A nanobody against a Lactobacillus acetyltransferase domain protein

The target is a maltose/galactoside acetyltransferase domain-containing protein from Lactobacillus, possibly just one domain of it. The site spans helix residues, adjoining loops and neighbouring strands.

Target sequence: MESNEIHQIIEQNQRLLQNLNTQRHCECEIRQLISEIIGAKISDSVEIRLPFFTDYGRNIKFGKDIFINFNVTMVDLGGIVIEDHVFIGPGAYLISVNHMIDPKRRKELILKRVHLEKMFGLELVLRFYQE

Starting nanobody: QVQLQESGGGLVQAGGSLRLSCAASGRTGSINAVGWFRQAPGKEREFVATIKWKGGDTYYTDSVKGRFTISRDNAKNTVYLQMNSLKPDDTAVYYCAAVQNPFVVSSDAEYYLYWGQGTQVTVSS

A model of the two together, with the target as the first chain:
Amino acid sequence: MESNEIHQIIEQNQRLLQNLNTQRHCECEIRQLISEIIGAKISDSVEIRLPFFTDYGRNIKFGKDIFINFNVTMVDLGGIVIEDHVFIGPGAYLISVNHMIDPKRRKELILKRVHLEKMFGLELVLRFYQE
Amino acid sequence: QVQLQESGGGLVQAGGSLRLSCAASGRTGSINAVGWFRQAPGKEREFVATIKWKGGDTYYTDSVKGRFTISRDNAKNTVYLQMNSLKPDDTAVYYCAAVQNPFVVSSDAEYYLYWGQGTQVTVSS
């Protein structure tokens, strides 16, 4: 993907995120806006509490039966895959980074895909970094 | 952001062939995959075929393998479905759909964000 296309996607998604996080929305509207941000439709079984943050957006995949609590941030240039039945606690940081993008815009560069799977009774609340 | 328009549907006798086109416009540079789905009267929409934009990997539902071929023309931002050896059971409205996320390639319609309006294919005995 060309660098210009990535910047255009980021600009569009930052406007979508401002709408998402500053206006009142029902669950269906939240899912629709986040679907536009990630470039794929998310299942009706996904619940995401606001605020929700991402810098890129197009490298996040949601499975089914997912709950994401408020204040979750996803830095997804390197890819973030959230499997079925994952619960993410409030304030979690999910950080992946691709070096092919201008590093001046990313002070803490993460190069590894983040892949989340449900463990019974386990919630993910911690920051993930790639090496 | 992405608009899709199907064309090429029509009436054809069993055993015949038809080629559907799905023309993409708008922000097409970020398309990752295009799929074809179909819906017969009184039935749920079902997966037919999908193609990845990069690499060209293709996937087909079992009932069309060997008869249908999905392909793309990068220069025209167009995806084709060549349908050979058509059967009356292939009668349906055919829809193309697109996704812009590189981590999503699926036979499940619920993951596709953009949809065309459909084109009717009717296969007579």

Numbering runs sequentially along each chain, not by an antibody scheme. The nanobody engages mainly through CDR3, which lies along target residues 38 to 41 and reaches target residues 58 to 64. All structures and binding changes here are computed, and none is measured in a laboratory. Each variant is compared with the parent sequence, the best design up to that point.

What happens with Leu113Phe in CDR3? It is predicted to be severely damaging. The binder's leucine rests against target Ser35, Gly39 and Ala40, whereas the variant cannot be placed reliably on the target. Such small residues offer a shallow surface, which a rigid aromatic ring may fit poorly.

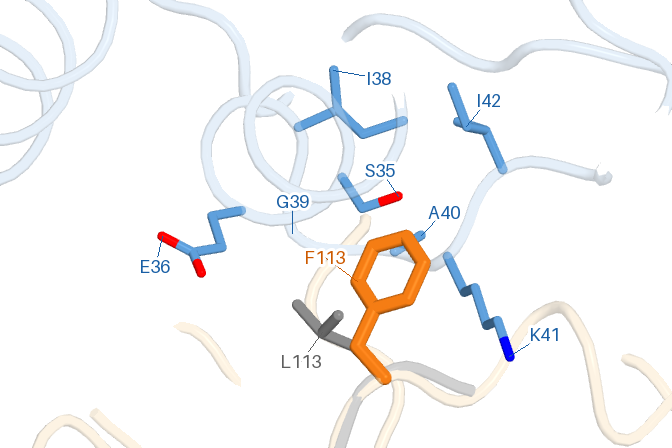
Leu113Phe overlaid on the parent pose near target Ser35, Gly39 and Ala40, with the old side chain gray, the new one orange and target residues blue. The close-ups each come from a single predicted structure, whose polar contacts are dashed; some don't hold up in repeat predictions, and the text doesn't count them.

How does Phe103Ser+Asp108Thr, both in CDR3, fare? The prediction is heavy damage, with no dependable binding arrangement. In the parent, Phe103 lies against target Asn59, Gly79 and Arg113, and Asp108 forms a salt bridge with target Lys64. The variant gives up both hydrophobic bulk and a charge, so the blame cannot be apportioned.

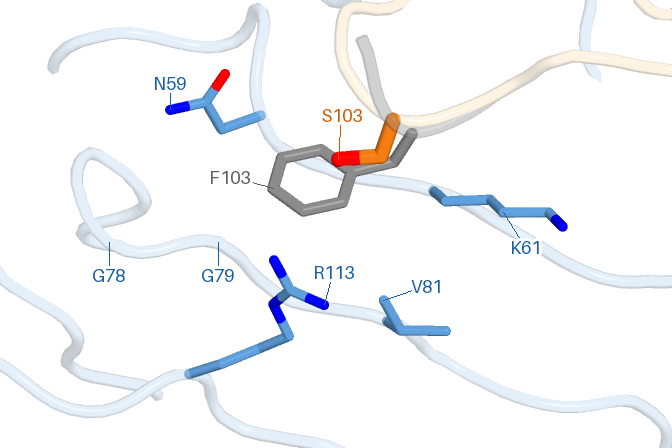
Phe103Ser overlaid on the parent pose near target Asn59, Gly79 and Arg113.

What about Arg27Asn+Leu113Gln, in CDR1 and CDR3? This pair is predicted to be very damaging, leaving the complex uncertain. Arg27 only grazes target Gln8 and Gln12, so a polar amide replacing leucine over target Ala40 is the likelier problem, though neither substitution is tested alone.

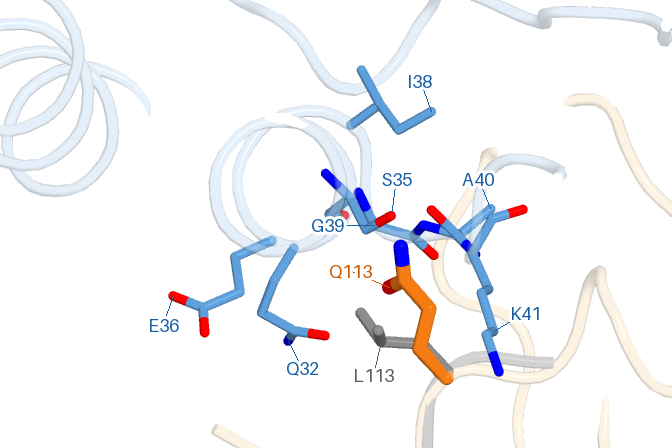
Leu113Gln overlaid on the parent pose near target Ser35, Gly39 and Ala40.

Where does Gly29Ser+Tyr111Arg, also in CDR1 and CDR3, lead? To a variant predicted to be badly damaging, with no trustworthy pose. Gly29 hardly reaches target Glu5, but Tyr111 makes a backbone hydrogen bond with target Lys41 and leans on target Lys64. Arginine could be repelled by these lysines, although the pairing leaves the cause open.

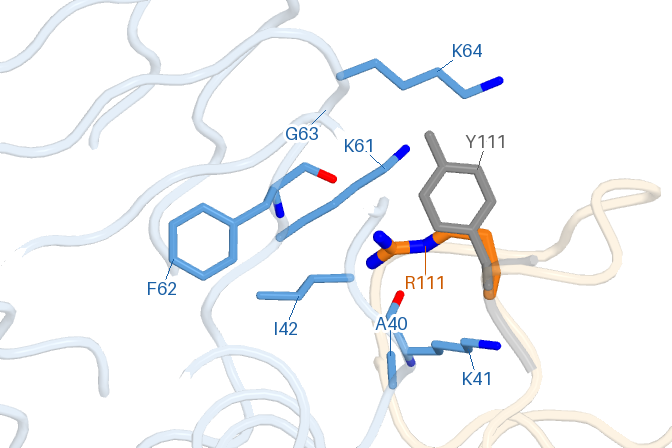
Tyr111Arg overlaid on the parent pose near target Lys41 and Lys64.

What does Asp108Asn do alone? It is predicted to be highly damaging, and no clear complex emerges. Asparagine keeps roughly the shape of aspartate but lacks the charge that pairs with target Lys64, suggesting that charge matters here.

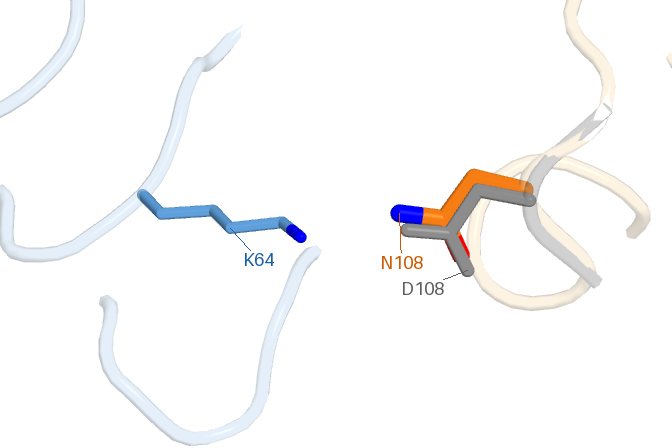
Asp108Asn overlaid on the parent pose beside target Lys64.

And Tyr111Phe? Severe damage is predicted, and the binder's placement becomes uncertain. Phenylalanine lacks only the hydroxyl, and could in principle keep both the backbone bond to target Lys41 and the packing against Lys64. The contacts do not explain this loss.

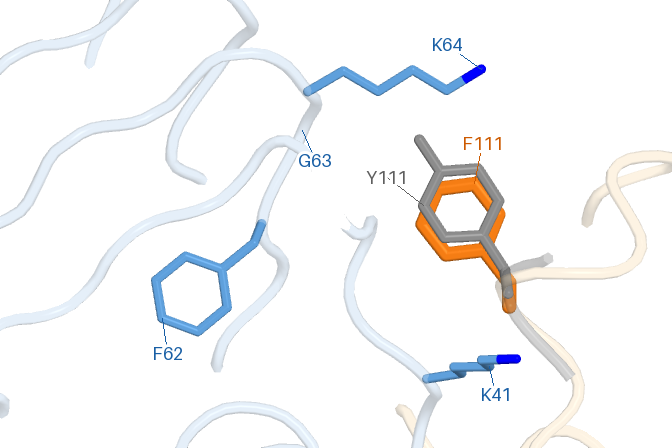
Tyr111Phe overlaid on the parent pose near target Lys41 and Lys64.

What follows from Gln100Asn in CDR3? It is predicted to be tolerated, with essentially no change, and the parent sequence stays. The shorter amide keeps the backbone hydrogen bond and packing with target Gly39 but no longer reaches Arg58. Binder Gln1 and Arg27 gain hydrogen bonds to target Glu36 and Gln12, respectively, while Asn101 loses its backbone bond to Gly39 and Asp108 its salt bridge. These shifts may cancel, and that bridge alone seems insufficient to explain Asp108Asn.

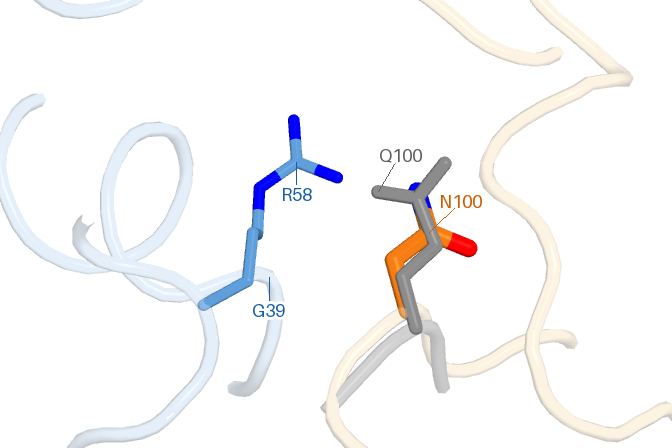
Gln100Asn beside target Gly39 and Arg58.

How does Leu113Lys compare? It is predicted to be strongly damaging, without a credible pose. A charged side chain replaces the leucine covering target Ser35, Gly39 and Ala40. Together with the phenylalanine and glutamine variants, this suggests a need for moderate, nonpolar bulk.

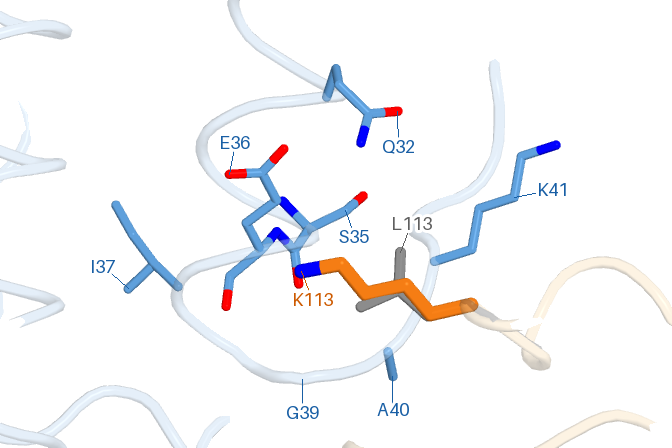
Leu113Lys overlaid on the parent pose near target Ser35, Gly39 and Ala40.

What comes of Asp108Asn+Tyr112Leu in CDR3? The pair is predicted to be very damaging, and the docking is unreliable. Tyr112 merely brushes target Lys41 in the parent. Since removing the charge opposite target Lys64 is already as harmful alone, we learn little about Tyr112Leu.

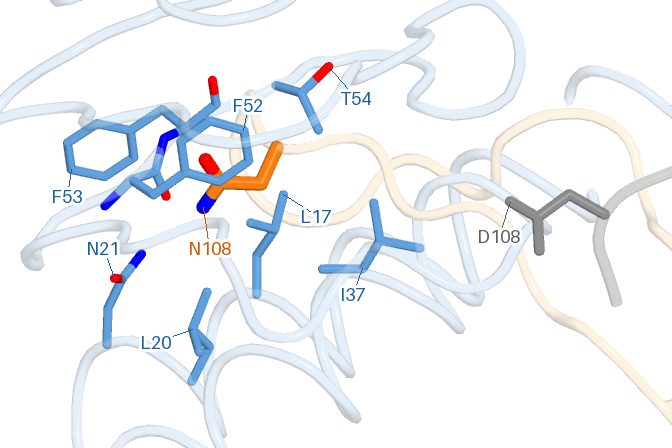
Asp108Asn in the variant overlaid on the parent pose, with target Leu17, Leu20, Ile37 and Phe52 among the residues drawn.

What is the effect of Glu110Leu in CDR3? Predicted binding suffers heavy damage, and no convincing complex remains. Glu110 forms another salt bridge with target Lys64. Leucine cannot, and probably presents an unsuitable nonpolar surface to that charge.

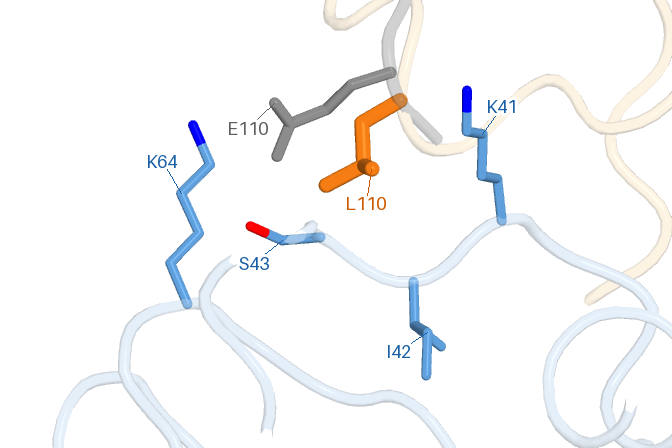
Glu110Leu overlaid on the parent pose near target Lys41, Ser43 and Lys64.

And Pro102Leu, in the same loop? It is predicted to be severely damaging, with the pose left in doubt. Pro102 has only glancing contact with target Arg58 and Asn59, so lost packing explains little. Proline restricts the backbone and may hold its neighbours, Asn101 and Phe103, in position.

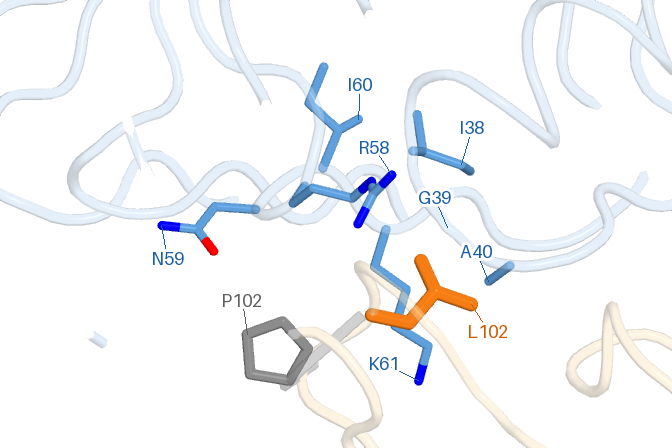
Pro102Leu overlaid on the parent pose near target Arg58 and Asn59.

How does Gly29Ser+Phe103Leu turn out? It is predicted to be advantageous and becomes the parent sequence. Where phenylalanine meets target Asn59, Gly79 and Arg113, leucine meets Asn59, Ile60 and Lys61, perhaps fitting that strand more closely. Ser29 lacks even glycine's faint contact with target Glu5, but nearby Arg27 gains a hydrogen bond to target Gln12. Either substitution could contribute, and the result casts suspicion on Tyr111Arg in the earlier pair.

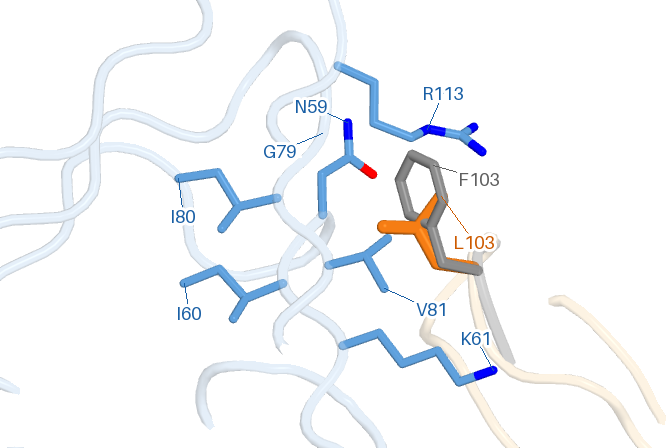
Phe103Leu near target Asn59, Ile60, Lys61, Gly79 and Arg113.

What happens with Asn101Asp+Leu103Thr in CDR3? Major damage is predicted, with no reliable pose. Asn101 hydrogen bonds to the backbone of target Ile38, Arg58 and Ile60, and its own backbone pairs with Gly39. Aspartate lacks the amide that can donate to backbone carbonyls, while threonine offers less hydrophobic surface to target residues 59 to 61. Either could be responsible.

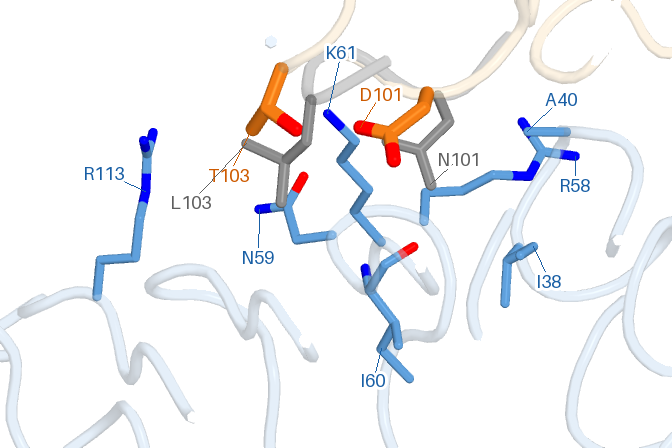
Asn101Asp+Leu103Thr overlaid on the parent pose near target Ile38 and Arg58 through Lys61.

What does Gly55Asp in CDR2 bring? It is predicted to be advantageous and is carried forward. Neither residue makes lasting contact with the target. Elsewhere, Asn101 gains packing against target Ala40, Asp108 loses its salt bridge to Lys64, and Glu110 loses a hydrogen bond and packing with Ser43. These contacts offer no clear explanation, and the effect may be indirect.

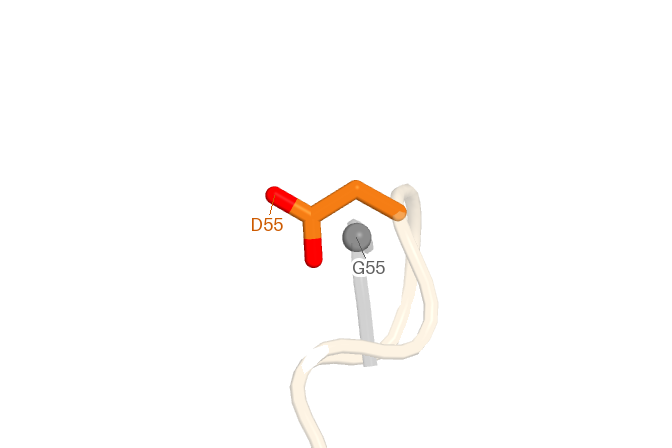
Gly55Asp, with no target residue near enough to be drawn.

And Val105Asp in CDR3? The substitution is predicted to be advantageous and joins the parent sequence. Valine just skims target Lys61, and aspartate holds no persistent contact. It might suit solvent better or attract that lysine from a distance, but no salt bridge appears.

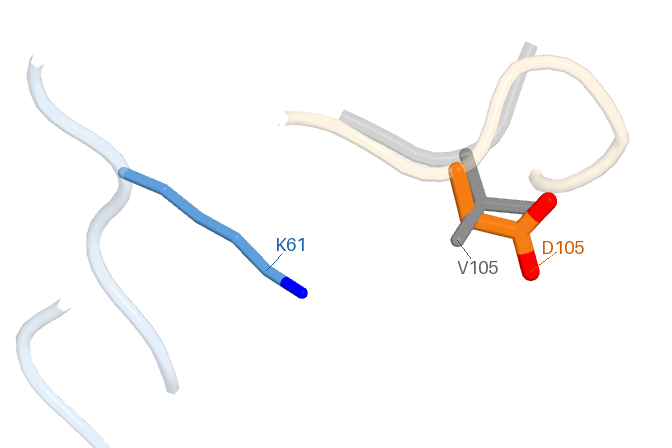
Val105Asp near target Lys61.

The best design overall carries Gly29Ser+Gly55Asp+Phe103Leu+Val105Asp. It has a confidently modelled interface and is predicted to bind far better than the starting nanobody.

Final nanobody: QVQLQESGGGLVQAGGSLRLSCAASGRTSSINAVGWFRQAPGKEREFVATIKWKDGDTYYTDSVKGRFTISRDNAKNTVYLQMNSLKPDDTAVYYCAAVQNPLVDSSDAEYYLYWGQGTQVTVSS

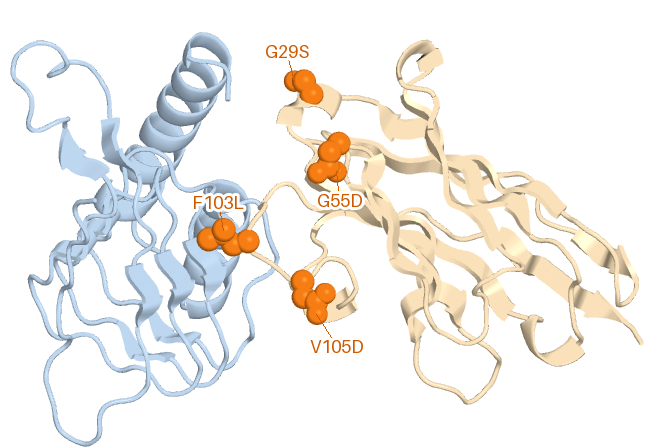
The final complex, with the target pale blue, the binder pale orange and side chains that differ from the start as orange spheres.

What, then, does this target want? The predictions favor a CDR3 that pairs with exposed target backbone: binder residues 100 and 101 with Gly39, the Asn101 amide with Ile38, Arg58 and Ile60, and Tyr111 with Lys41. Position 100 accepts glutamine or asparagine. Around these bonds they favor aliphatic packing, with Val99 on target Ala40, Leu113 on Ser35 and Ala40, and Leu103 along Asn59 to Lys61. Binder Glu110 supplies a negative charge for target Lys64, and Arg27 a hydrogen bond to target Gln12.

The predictions also favor keeping binder Pro102, the Tyr111 hydroxyl and Asp108, even though its salt bridge is absent from the final model, and placing aspartates at 55 and 105, away from direct contact. They argue against an aromatic or charged residue at 113 and a nonpolar one at 110. Glutamine at 113, arginine at 111, aspartate at 101 and small polar residues at 103 also look risky, though each appears only alongside another substitution.